# Fitting a nanobody to a bacterial helix-turn-helix protein

A phenylalanine sits at the very end of the target sequence, its aromatic ring carried on a loop beside a helix rich in lysine and arginine. The target is a bacterial helix-turn-helix DNA-binding protein of the XRE family, possibly just one domain of it, and the binder is a nanobody. Every structure and binding outcome here was computed, and none was measured.

Target: MNNVNLEKRLGAKIAYLRKTKRYSQEKLAEKSDISLVYIGDIERGDANPTLDKLKALANALEVEVMELFDFSF

Starting nanobody: QVQLVESGGGLVQPGGSLRLSCAASRSISSFNDVGWYRQAPGKERESVASHYSNGVTLYADSVKGRFTISRDNAKNTVYLQMNSLKPEDTAVYYCTTWDDRRGEDSWGQGTQVTVSS

Numbering runs sequentially along each chain, without an antibody scheme. At the start, the nanobody's CDR2 lay across target K8, R9 and A12 and reached the terminal F73, while CDR3 faced target R18, K19 and R22. Each variant was built on and compared with the best design so far, called the template.

## CDR3 and the target's R18

In two words, the predicted effect of D100→Y in CDR3 was much worse. The aspartate had formed a salt bridge with target R18 and met target Q25 through packing and a backbone hydrogen bond, despite the like charge of target E43 nearby. Tyrosine is bulky and neutral, and with it the binder could not be placed reliably.

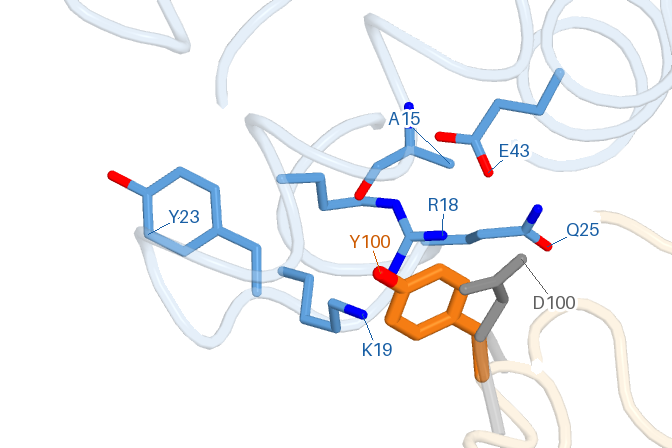
D100→Y laid onto the template's pose near target R18, Q25 and E43, with the old side chain gray, the new one orange and target residues blue. The close-ups each come from a single predicted structure, whose polar contacts are dashed; the text counts only contacts that most of the models share.

## CDR2 and the end of the target chain

Given Y59→H, the variant was expected to bind far better than the template. Both residues made the same backbone-to-backbone hydrogen bond with target F73. Elsewhere, binder D33 gained packing against target K19, binder N54 switched a hydrogen bond from the backbone of target E43 to that of R44, and binder L58 left target A12. These shifts did not clearly explain the gain. This variant became the template.

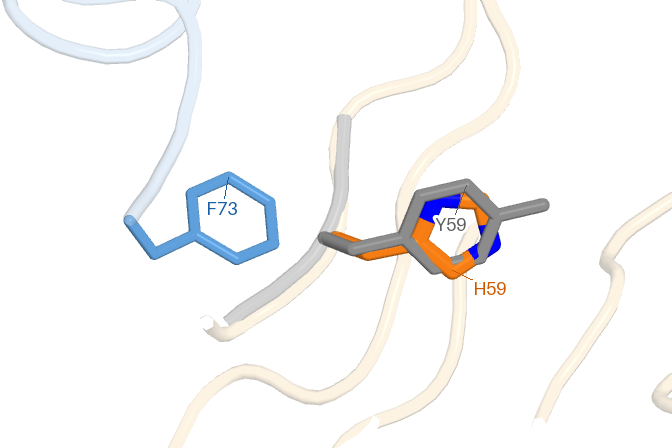
Y59→H beside target F73.

## The acidic residues of CDR3

For E104→I, the prediction was strongly unfavorable. The glutamate had only grazed target R22, and isoleucine found no lasting contact. So faint a contact hardly accounted for the loss, though a negative charge can attract a basic surface without touching it.

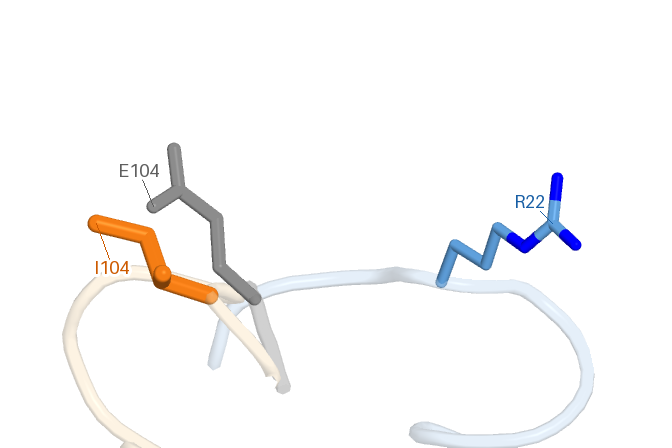
E104→I near target R22.

Computed binding dropped sharply with D105→Y. A salt bridge to target R22 gave way to a glancing touch on target K19, and binder D100 lost its packing on target R18 and its backbone bond to target Q25. Removing the charge may have unsettled more of the loop.

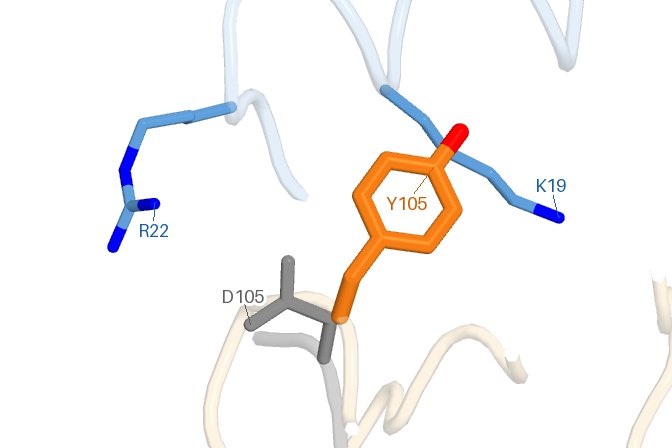
D105→Y near target K19 and R22.

Introduced into the H59 template, D100→Y again left predicted affinity badly compromised. Where aspartate had paired with target R18 and rested against target Q25, tyrosine yielded no dependable binding arrangement.

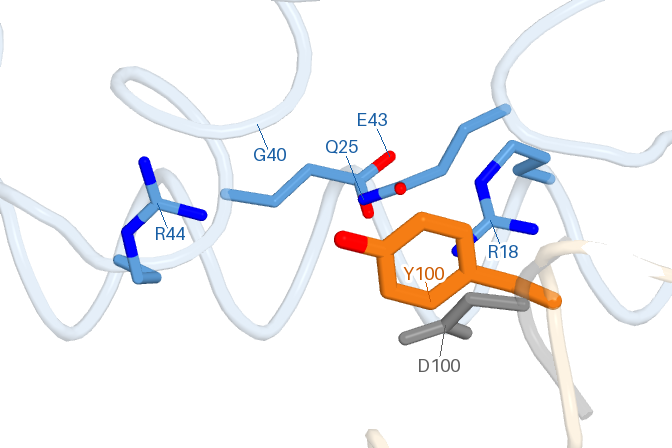
D100→Y laid onto the template's pose among target R18, Q25, E43 and R44.

## CDR2 between the helix and the aromatic tail

The short verdict on L58→W was much weaker predicted binding. Leucine had nestled against the rings of target F71 and F73. With tryptophan, the position of the binder became uncertain, perhaps because the larger side chain did not fit there.

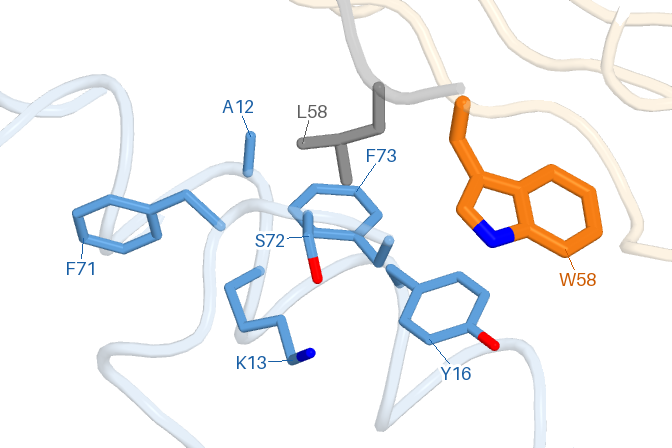
L58→W near target A12, Y16, F71 and F73.

With Y52→F, the variant was expected to fall far short of the template. Phenylalanine kept tyrosine's contact with target A12 and added target A15, while binder D33 lost its packing on target K19 and binder N54 its bond to target R44. The missing hydroxyl had no identified partner, so the contacts left its role unexplained.

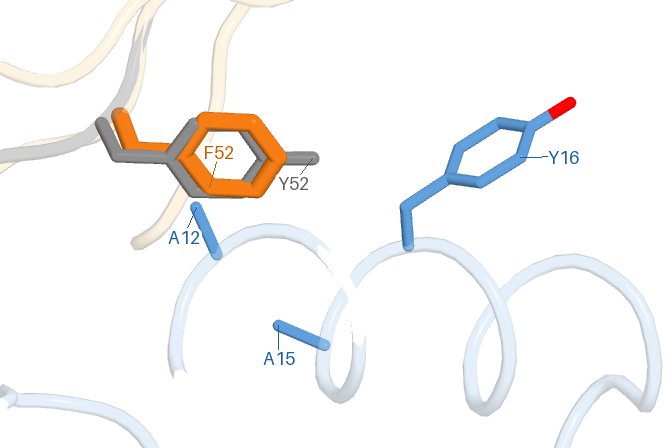
Y52→F beside target A12, A15 and Y16.

L58→I came out as highly unfavorable in the modelling. Leucine's fit against target F71 and F73 gave way to a complex with no trustworthy geometry. Isoleucine is equally large and similarly greasy but branches closer to the backbone, which suggested that shape mattered here.

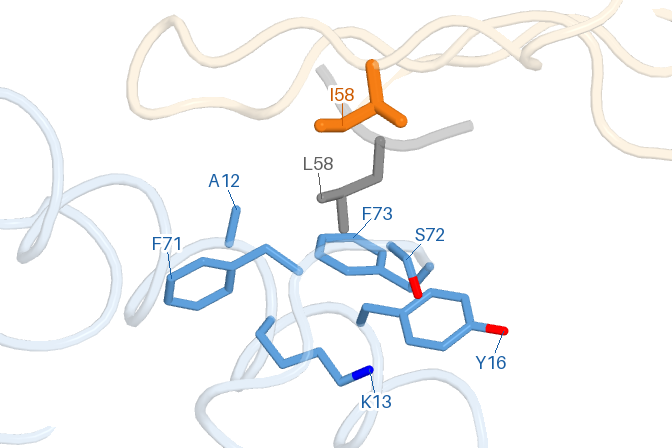
L58→I near target A12, F71 and F73.

Predicted binding also fell steeply with L58→G. Glycine has no side chain to offer target F71 and F73, and the binder had no settled placement. Larger, reshaped and absent side chains had all fared poorly, consistent with a snug hydrophobic seat for leucine.

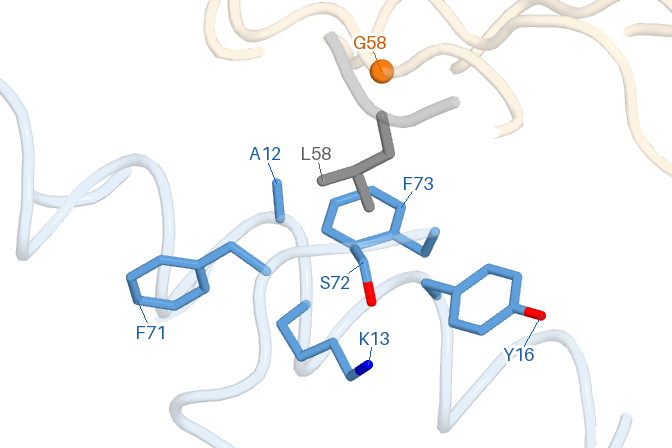
L58→G near target Y16, F71 and F73.

## Back at the target's R18 and Q25

Placed in the binder, D100→A greatly reduced the expected affinity. Alanine cannot make aspartate's salt bridge to target R18, and no reliable complex emerged. Since alanine is small, bulk alone seemed an unlikely explanation for the tyrosine results.

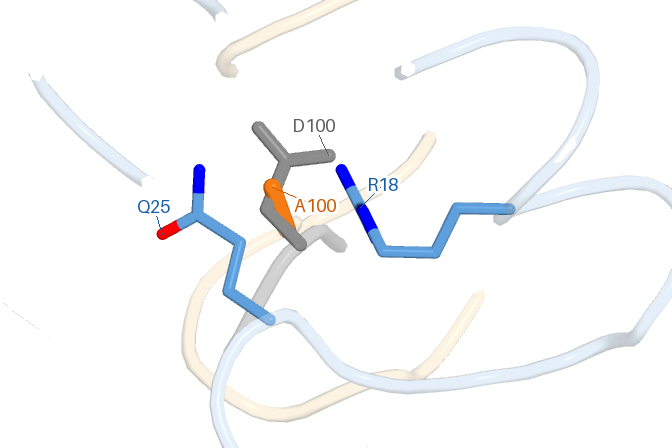
D100→A near target R18 and Q25.

D100→G could be summed up as far worse in prediction. Glycine retained the backbone bond to target Q25 and hydrogen-bonded to target R18 through its own backbone. The salt bridge was gone, however, and backbone contacts apparently could not stand in for it.

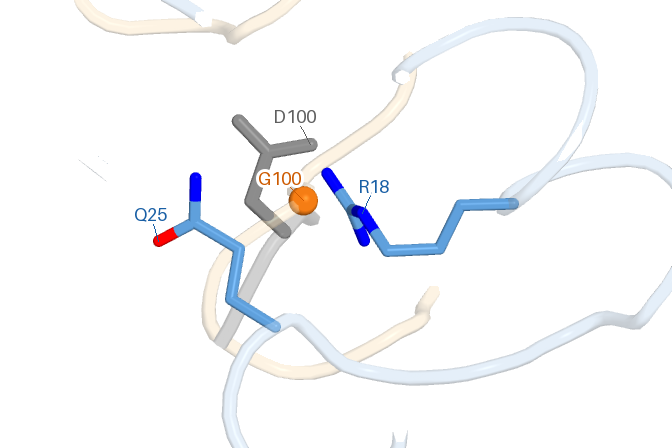
D100→G beside target R18 and Q25.

Given D100→E, the variant was expected to trail the template, though by less than the other replacements here. Glutamate preserved the salt bridge with target R18 and remained near target E43, but lost the packing on R18 and the contacts with target Q25. The series suggested that charge mattered most and that aspartate's shorter reach fitted better.

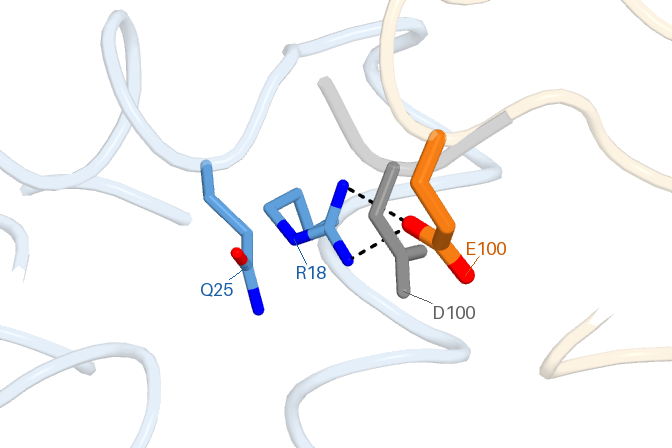
D100→E beside target R18 and Q25.

## Along the target's first helix

V56→D in CDR2 was strongly unfavorable for modelled binding. Valine had rested on target K8, R9 and A12, whereas the aspartate variant could not be positioned with confidence. An acid might seem a natural partner for lysine and arginine, but their side chains have long hydrocarbon stems, and this spot may have needed a nonpolar group.

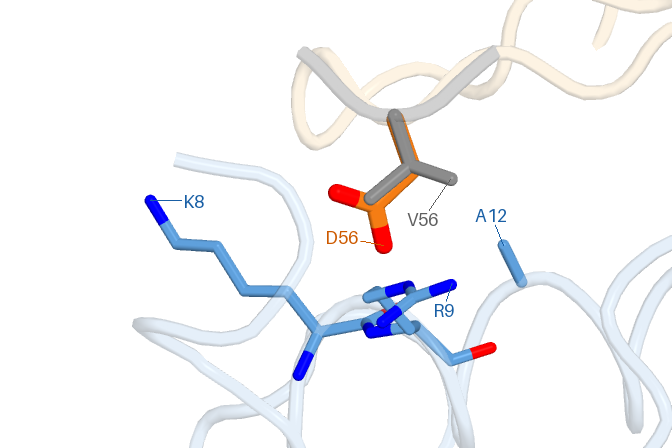
V56→D laid onto the template's pose against target K8, R9 and A12.

With D33→S in CDR1 and S50→Q in CDR2 made together, predicted binding increased. Position 33 gave up its salt bridge and packing with target K19, leaving no steady contact. Serine 50 had merely brushed target K19 and F73, while the longer glutamine packed against F73. Binder L58 also regained target A12, and binder N54 switched its bond from target R44 back to E43. Neither replacement was tested alone, so the credit could not be divided. Both entered the template.

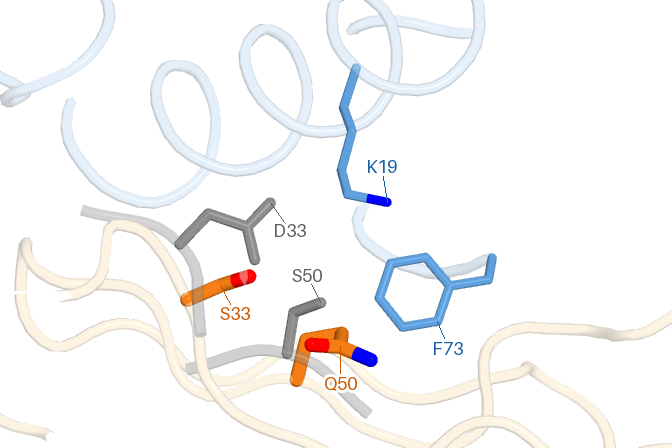
D33→S and S50→Q near target K19 and F73.

Introduced into CDR3, W98→Y lowered the predicted affinity. Tryptophan had covered target A15, R18 and K19. Tyrosine instead lay on target K19 and R22 and hydrogen-bonded to the backbone of target Y23. Other contacts appeared, but binder D105 lost the salt bridge it had by then formed with target K19. The broader tryptophan ring may have suited this stretch of helix better.

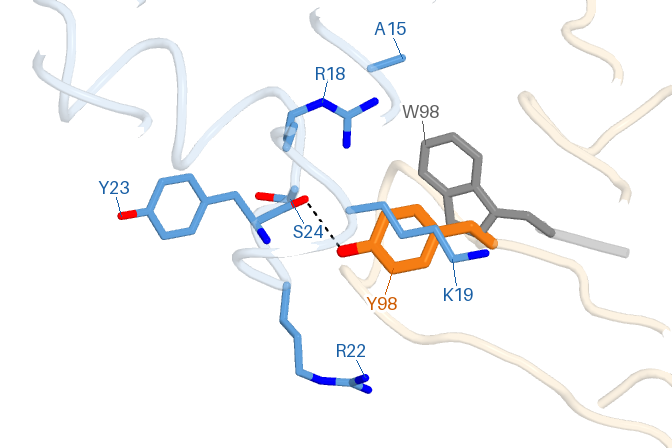
W98→Y near target A15, R18, K19, R22 and Y23.

## CDR2 from the tail to the helix

In a word, the predicted effect of H59→Q was neutral. Glutamine kept the backbone hydrogen bond to target F73, as histidine and tyrosine had. That bond needs no particular side chain, which fitted the tie but left tyrosine's disadvantage unexplained. The template kept histidine.

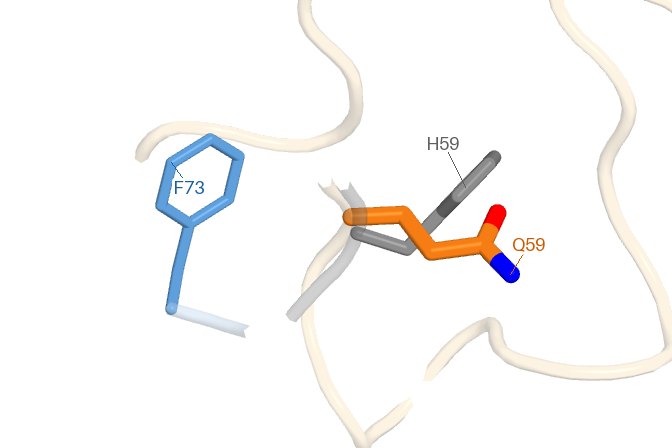
H59→Q beside target F73.

Given L58→I, now alongside S33 and Q50, the variant was expected to bind far more weakly than the template. Leucine had been touching target A12, F71 and F73, and isoleucine once more produced no credible placement. The apparent preference for leucine's shape thus held in both backgrounds.

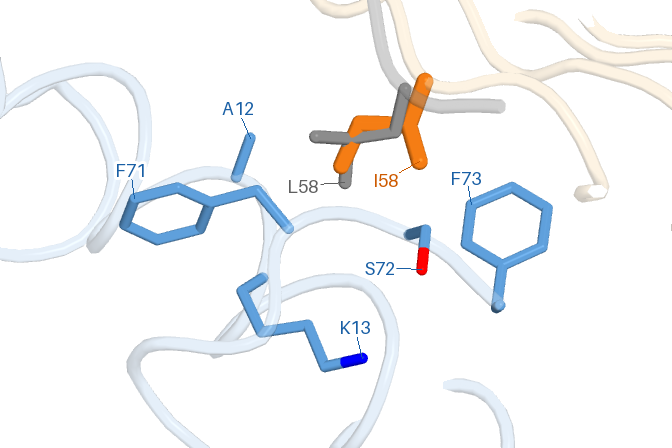
L58→I near target A12, F71 and F73.

For V56→A, the prediction was favorable. Alanine stayed against target K8 and R9 and let go of target A12, while binder N54 gained packing on target K8. A smaller nonpolar group may have let the loop settle more comfortably on the helix, without the cost of burying a charge as aspartate might. This variant became the template.

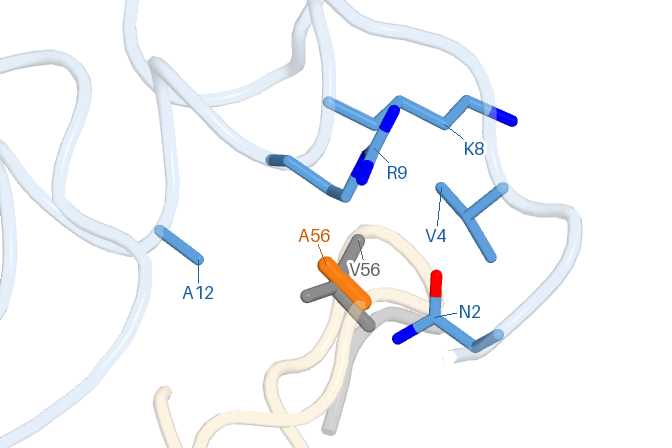
V56→A near target K8, R9 and A12.

## What the target wants from a binder

The best design carried D33→S, S50→Q, V56→A and Y59→H. It had a confidently modelled interface and was predicted to bind far better than the starting nanobody.

Final nanobody: QVQLVESGGGLVQPGGSLRLSCAASRSISSFNSVGWYRQAPGKERESVAQHYSNGATLHADSVKGRFTISRDNAKNTVYLQMNSLKPEDTAVYYCTTWDDRRGEDSWGQGTQVTVSS

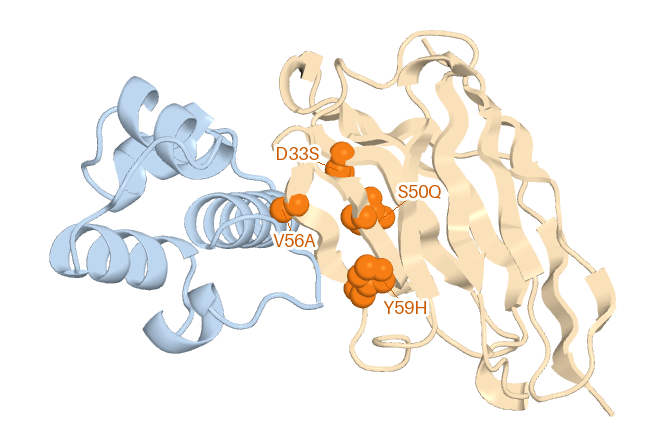
The whole final complex, with the target pale blue, the binder pale orange and side chains that differ from the start shown as orange spheres.

Around the target's aromatic tail, the predictions favored leucine at binder position 58, where it finally touched target A12, Y16, F71 and F73. Binder S47 and Q50 also packed on F73, although Q50 was only assessed together with S33. At binder position 59, whose backbone bonded to F73, histidine or glutamine was preferred to tyrosine.

Along the helix, they favored a small nonpolar residue at binder position 56 against target K8 and R9, tyrosine at 52 over target A12, and tryptophan at 98 across target A15 and K19. Binder N54, never replaced, bonded to the backbones of target K8 and E43. Facing the basic patch, they favored an acidic CDR3, with D100 paired to target R18, D105 paired to target K19, and E104 retained.

The changes to avoid, by these predictions, were removing those CDR3 charges, putting an acid at binder position 56, and enlarging, reshaping or removing the side chain of binder L58. Even the conservative replacements L58→I, Y52→F, W98→Y and D100→E were expected to weaken binding.